Tuning a minibinder against a PemK/MazF toxin

The starting design was a 63-residue minibinder set against a type II toxin-antitoxin system toxin of the PemK/MazF family, from Bacilli. Its second helix and the preceding loop lay across one face of the target, a short strand paired with a target strand, and an aspartate-rich tail continued along the surface. All structures and binding effects here are model predictions, not experimental findings.

Target sequence: MSSNSQFIGELRTSRFKYFDVKTNKLAFKSRPVLIVGCEKEVGPCDFTVLPVSTISNPANIIPDFDIFISMQEFPTLNLSRDSYCRTSKVSTVHSKDVGTKKIATLKDIYPELYHEIQTKFNLFSNSLF

Starting binder: SSEEAYREAYQKYYDYFKENGFDDDIIESVFAESGATTAEDLRAWYASISIKGDDDDDDDLFQ

The two are predicted to dock like this:
Amino acid sequence: MSSNSQFIGELRTSRFKYFDVKTNKLAFKSRPVLIVGCEKEVGPCDFTVLPVSTISNPANIIPDFDIFISMQEFPTLNLSRDSYCRTSKVSTVHSKDVGTKKIATLKDIYPELYHEIQTKFNLFSNSLF
Amino acid sequence: SSEEAYREAYQKYYDYFKENGFDDDIIESVFAESGATTAEDLRAWYASISIKGDDDDDDDLFQ
């Protein structure tokens, strides 16, 4: 029997769907997310997630909250590219949009990185209001 | 055959999604949402959507 909290600390892909006004088309994007919270223990729910993505425009990097994740430094995360964990870009996704294939249990294999992510998110959240 | 044409189009577009980082179950869900059951409908649906890769920066999408 599985509970939603078992996903906390896992890196998984999530689907994002939006209307792209530049192309006038429905757009689909998939990217890794770190799951940091769940709405409820059992059944379909919202997850609270932090995105892990490339940042193609360096002007968009937020040094206080973006954590660089090198594939060479973190090889067992199974990322295909050097990426950033963007701790200030917190969002919710529905569990149906999260892939069933686990990329990594980041919390367990890189606990110091996980703690740094939590620390940066807490700094961000304390800057709100 | 029409079934063969559908399977070929499905596999071709499936592979494009995989190249852009989508997991199998997510791709299957996206194709199910399309409602396409013929090769012609699947090609029309695919032409009507965009697939965004890792090189997009979300900060620019909504400005």
């Amino acid at each position: 029997m599985s509970s939603n909290s078992q996903f906390i600390g896992e890196l998984r892909t999530s689907r994002f769907k939006y209307f792209d006004v530049k192309t006038n088309k429905l757009a689909f994007k998939s990217r890794p997310v770190l799951i940091v919270g769940c709405e409820k223990e059992v059944g379909p729910c919202d997850f609270t997630v932090l995105p892990v993505s490339t940042i193609s425009n360096p002007a968009n990097i937020i040094p206080d909250f973006d954590i660089f994740i090198s594939m060479q430094e973190f090889p067992t995360l199974n990322l295909s590219r050097d990426s950033y964990c963007r701790t200030s870009k917190v969002s919710t996704v529905h569990s149906k949009d999260v892939g069933t294939k686990k990329i990594a249990t980041l919390k367990d294999i890189y606990p110091e990185l996980y703690h740094e992510i939590q620390t940066k998110f807490n700094l961000f959240s304390n800057s709100l209001f | 055959s029409s079934e063969e044409a559908y399977r070929e189009a499905y596999q071709k577009y499936y592979d494009y999604f995989k190249e852009n980082g989508f997991d199998d179950d997510i791709i299957e869900s996206v194709f199910a949402e399309s409602g396409a059951t013929t090769a012609e409908d699947l090609r029309a649906w695919y032409a009507s959507i965009s697939i965004k890769g890792d090189d997009d920066d979300d900060d620019d999408l909504f400005q």

Each design was compared with its parent, the best binder up to that point. Mutations always refer to the binder.

The first design combined A47K, S50L and I51T. Ala47's backbone had hydrogen-bonded to the target's Lys25, Ser50 to its Thr23 and the backbone of Leu26 and Phe28, and Ile51 had grazed Phe28. The variant was predicted to rank far below the parent. No reliable pose emerged; the strand pairing may have suffered, but no single mutation could be blamed.

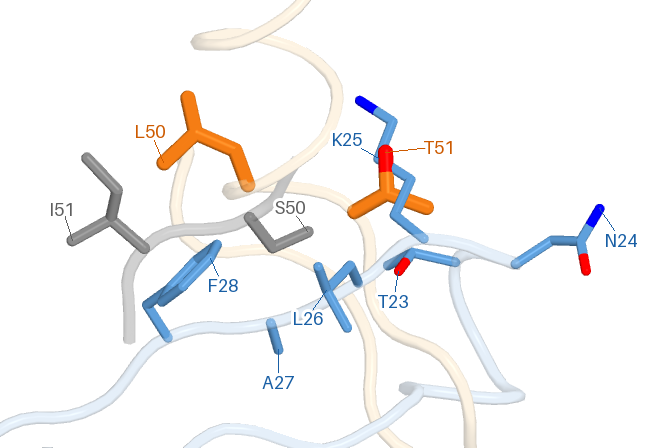
S50L and I51T laid onto the parent's pose near target Thr23 to Phe28, with old side chains gray, new ones orange and target residues blue. The close-ups each come from a single predicted structure, whose polar contacts are dashed; the discussion ignores those that don't recur across predictions.

Next came F22Y and D55E. Phe22 had rested on target Phe28, Lys29 and Ser30, while Asp55 had skimmed Thr54 and Ser56. The target was expected to find this a looser partner. Tyr22 added Arg15 and hydrogen bonds to the target backbone, and Glu55 stayed peripheral, but binder Asp25 loosened its hold on Gly99 and Thr100. Local gains may have been paid for nearby.

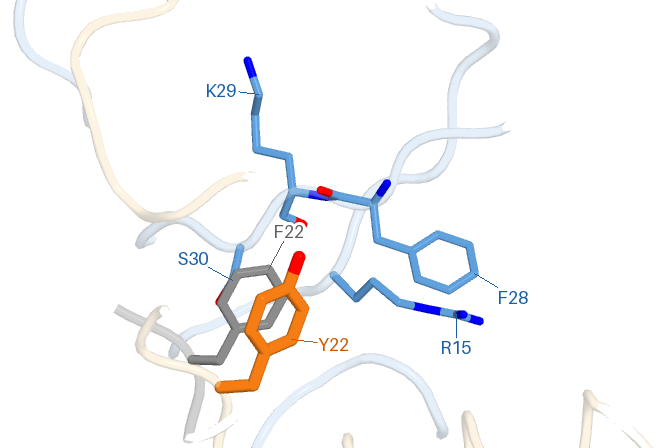
F22Y beside target Arg15, Phe28, Lys29 and Ser30.

I26E changed a helix residue nestled against target Thr13, Arg15 and Gly99. The model pointed to impaired binding. Glu26 hydrogen-bonded to Thr13 and Ser30 but left Gly99. Those bonds probably could not repay the cost of partly burying a charge in place of a hydrophobic side chain.

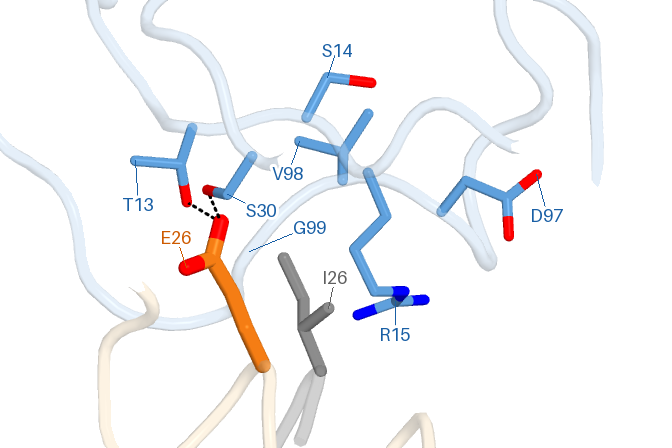
I26E among target Thr13, Arg15, Ser30 and Gly99.

D54Y replaced a loop residue whose backbone had bonded to target Thr54. It seemed binding-neutral in the prediction. The ring lay against Pro32 and Arg81, and Tyr54 bonded to Ser83, so there was apparently room for bulk but little net reward.

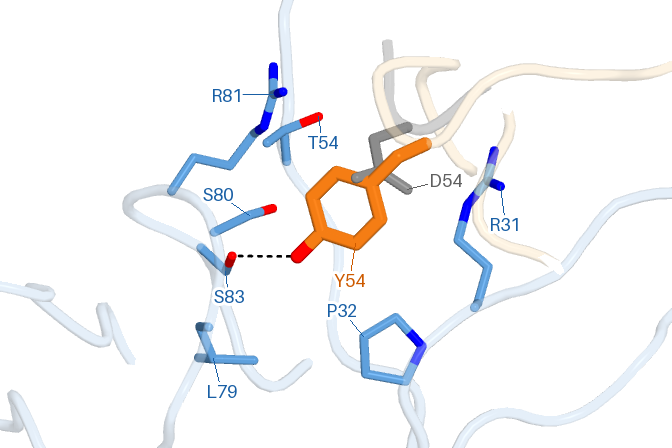
D54Y near target Pro32, Thr54, Arg81 and Ser83.

I49V trimmed a side chain that had leaned on target Phe28. Affinity was estimated to be lower than the parent's. Val49 still touched Phe28, so the contacts offered no clear explanation, though a smaller side chain may cover the ring less well.

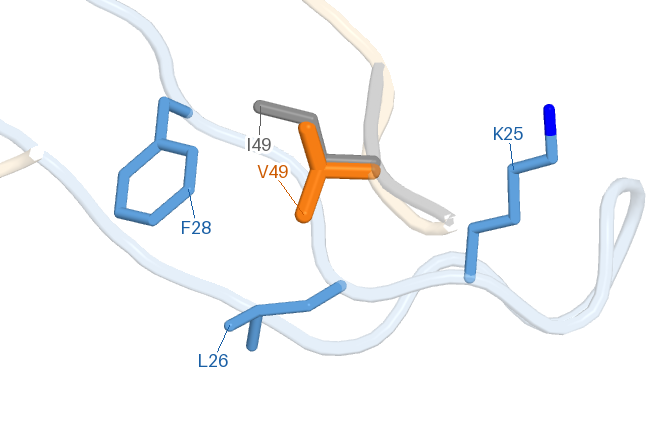
I49V next to target Lys25, Leu26 and Phe28.

F22D swapped out the ring lying on target Phe28, Lys29 and Ser30. The design was predicted to rank far below the parent and had no dependable pose. A short, charged side chain likely could not replace that broad nonpolar surface.

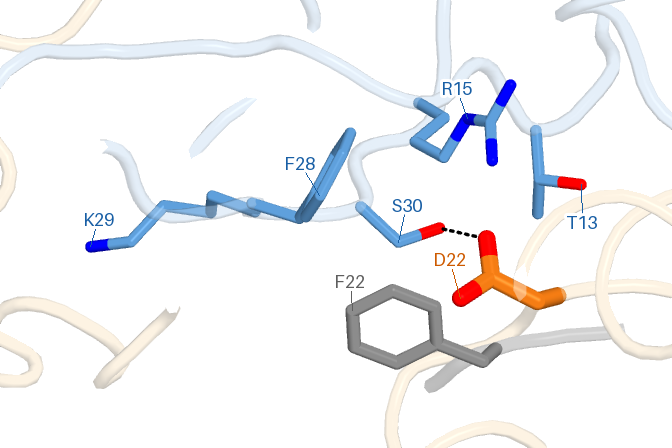
F22D with target Arg15, Phe28, Lys29 and Ser30.

D23S, D54Y and D59Q came together. Asp23 had bonded to target Thr13, Asp54's backbone to Thr54, and Asp59 had brushed Lys89. The result was a looser predicted partner. Ser23 kept the Thr13 bond, Tyr54 again met Pro32 and Arg81, and Gln59 hardly reached Asn60. Since D54Y alone had been neutral, suspicion fell on the other mutations or the combination.

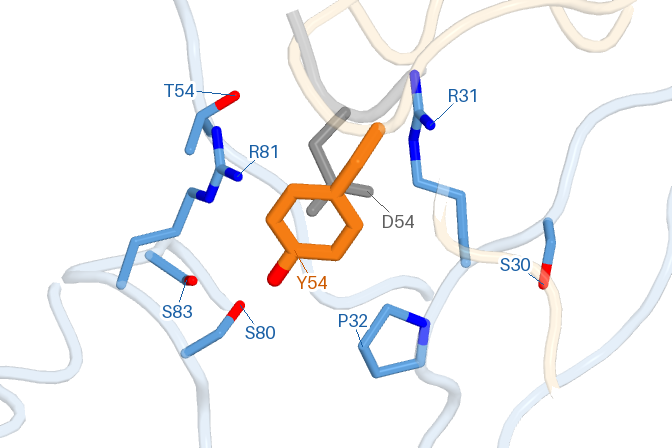
D54Y near target Arg31, Pro32 and Arg81.

D25Y was paired with I49A. Asp25 had touched target Gly99 and hydrogen-bonded to Thr100, and Ile49 had contacted Phe28. Modelled binding was severely impaired, with no convincing pose. Further trimming at position 49 fitted the valine result, but a bulky tyrosine could also have crowded the target's loop.

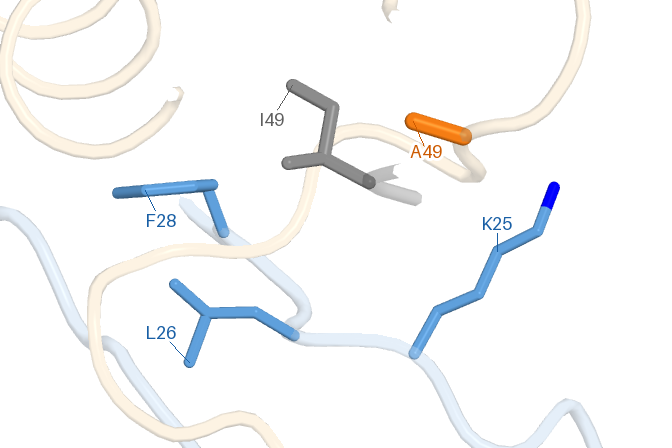
I49A laid onto the parent's pose by target Lys25, Leu26 and Phe28.

E33D shortened the residue that had formed salt bridges with target Arg15 and Lys17. It appeared to hurt predicted binding badly, leaving no trustworthy pose. The charge was unchanged, so glutamate's longer reach, or its greater comfort in a helix, probably mattered.

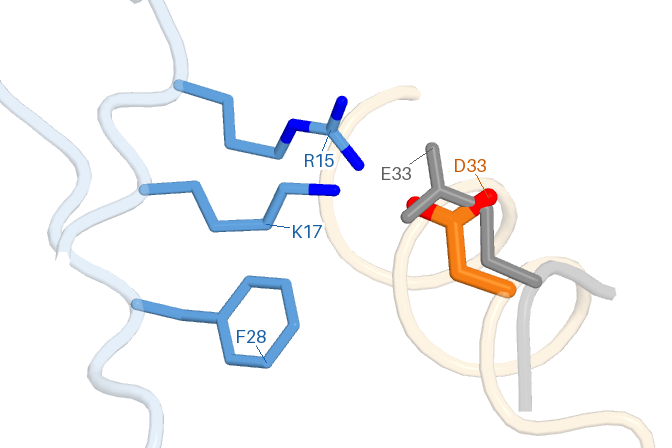
E33D laid onto the parent's pose near target Arg15, Lys17 and Phe28.

The next design carried S29N and D54I. Ser29 had only grazed target Arg15, and Asp54 had its backbone bond to Thr54. Estimated affinity was higher, and this became the parent. Asn29 reached the backbone of Lys96, while Ile54 made only glancing contacts. Binder Phe17, Phe22 and Ile26 gained packing, although Asp23 left Thr13. A better-seated helix is plausible, but neither mutation was tested alone.

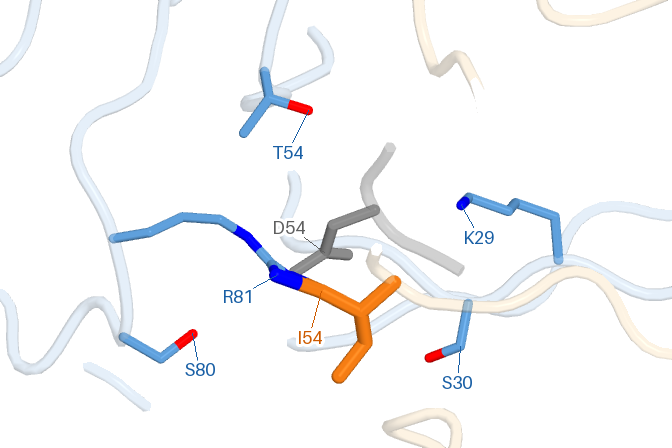
D54I near target Lys29, Ser30, Thr54 and Arg81.

D25N removed the charge from the residue holding target Gly99 and Thr100. The variant was predicted to rank alongside the parent, which stayed. Asn25 bonded to the backbone of Val98 and Thr100, suggesting that a small polar group sufficed, charged or not.

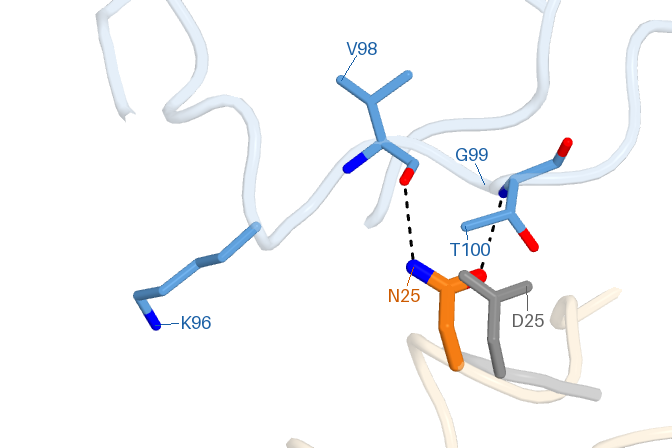
D25N against target Val98, Gly99 and Thr100.

D55N altered an aspartate that, in this parent, formed a salt bridge with target Arg81. The target was expected to find it a tighter partner, and it was carried forward. Asn55 bonded to Ser80 and, through its backbone, to Arg81. Binder Lys52 lost its salt bridge to Asp20 but gained a backbone bond with Ser30, where Ile54 now settled too. Shedding a charge from the crowded acidic tail may have let the strand pair further.

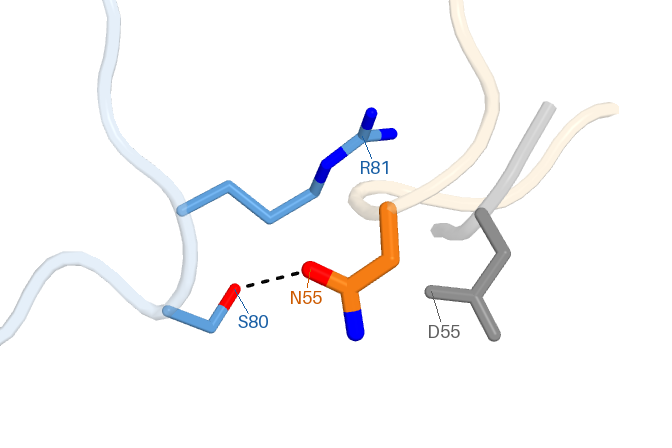
D55N by target Ser80 and Arg81, with the old binder laid onto the new pose.

F22A, E33D and L61R followed. Phe22 had covered target Arg15 and Phe28 to Ser30, Glu33 had bridged to Arg15 and Lys17, and Leu61 had touched Tyr18 and Lys29. The model indicated greatly impaired binding and gave no firm pose. E33D and loss of the Phe22 ring had each been damaging before, so little could be learned about L61R.

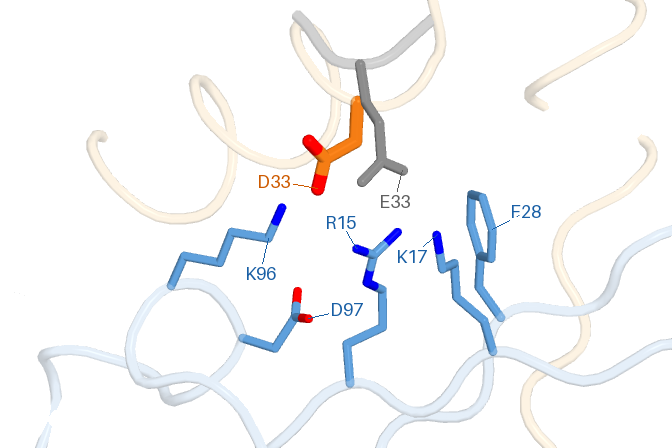
E33D laid onto the parent's pose near target Arg15, Lys17 and Asp97.

K18E, D23P and D25N were tried together. Lys18 had no lasting target contact, Asp23 had bonded to the backbone of target Thr100 and Lys101, and Asp25 had held Thr100. The set looked neutral for predicted binding and was not kept. Glu18 stayed clear, Pro23 rested on Thr13 and Gly99, and Asn25 repeated its backbone bonds. Proline's packing may have offset the lost hydrogen bonds.

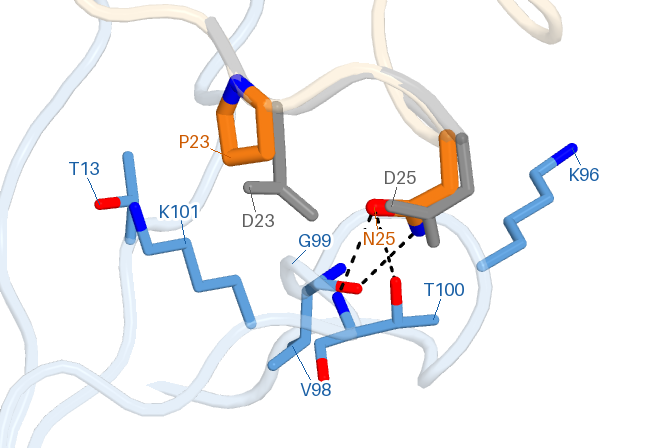
D23P and D25N near target Thr13 and Val98 to Lys101.

S50D and I51R changed the strand, where Ser50 had paired with the backbone of target Leu26 and Phe28, and Ile51 had skimmed Phe28. Affinity was estimated to be far lower, and no pose was credible. Aspartate is a poor strand former and might have been repelled by target Asp20, while arginine may have suited the area around Phe28 poorly.

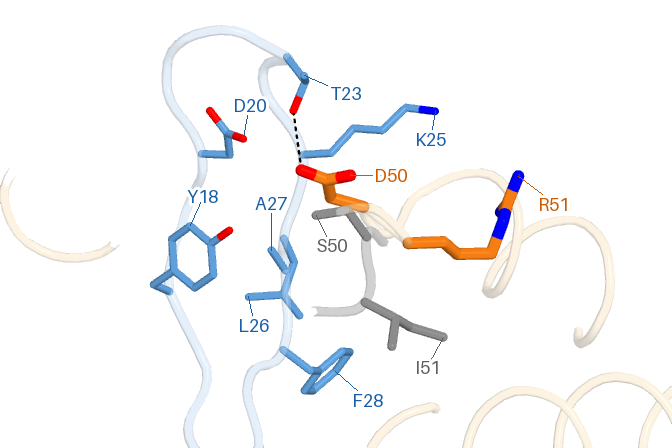
S50D and I51R near target Asp20, Thr23, Leu26 and Phe28.

Another design joined D25N, L61Y and F62W. Asp25 had held target Thr100, Leu61 had touched Tyr18 and Lys29, and Phe62 had lain against Arg31, Pro51 and Lys89. It was predicted to rank above the parent and replaced it. Asn25 bonded as before, and Tyr61 met Tyr18 and Arg31. Trp62 spread across Pro51, Ser53, Arg86 and Lys89, with a hydrogen bond to Ser53. As D25N had been neutral earlier, the larger rings were the likelier cause, though their shares could not be separated.

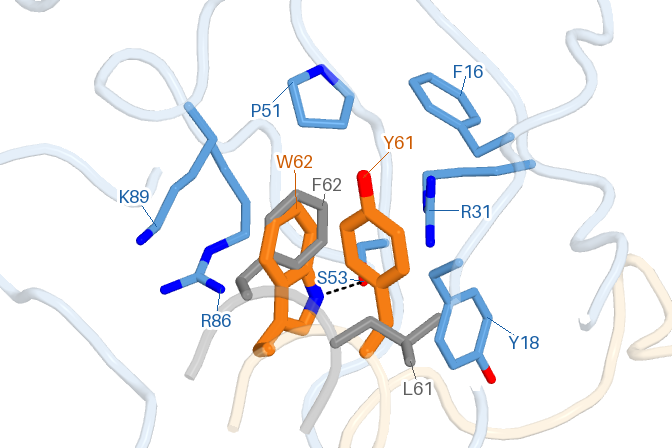
L61Y and F62W among target Tyr18, Arg31, Pro51, Ser53, Arg86 and Lys89.

That design was the best overall. Carrying D25N, S29N, D54I, D55N, L61Y and F62W, it was predicted to bind far better than the start, with a confidently modelled interface.

Final binder: SSEEAYREAYQKYYDYFKENGFDDNIIENVFAESGATTAEDLRAWYASISIKGINDDDDDYWQ

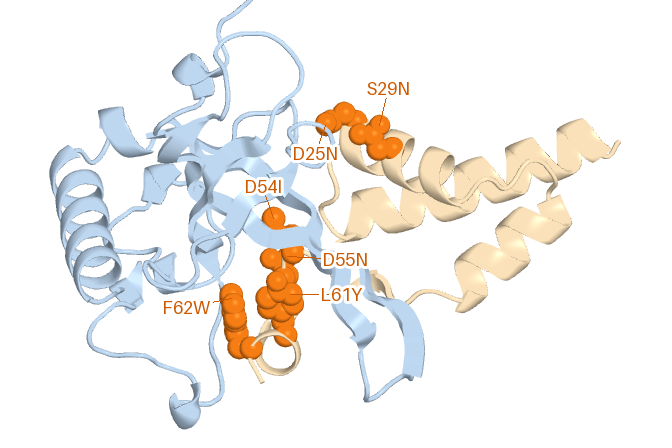
The final complex, with the target pale blue, the binder pale orange and side chains that differ from the start as orange spheres.

For this target, the predictions favor a hydrophobic core around its Phe28 and Arg15, built from the binder's Phe22, Ile26 and Ile49, with a full-length glutamate at 33 reaching Arg15. They favor an intact strand at binder positions 50 to 52, paired with target Leu26 to Ser30. Small polar residues at 25 and 29 suit the target backbone from Lys96 to Thr100. In the tail, they favor asparagine at 55 and probably large aromatics at 61 and 62, with the remaining aspartates meeting the target's lysines and arginines.

The changes to avoid are charges at binder positions 22 and 26, shorter side chains at 33 and 49, and, less certainly, replacing Ser50 and Ile51 together. Extra contacts alone did not guarantee better predicted binding, especially where they came at the expense of hydrophobic packing.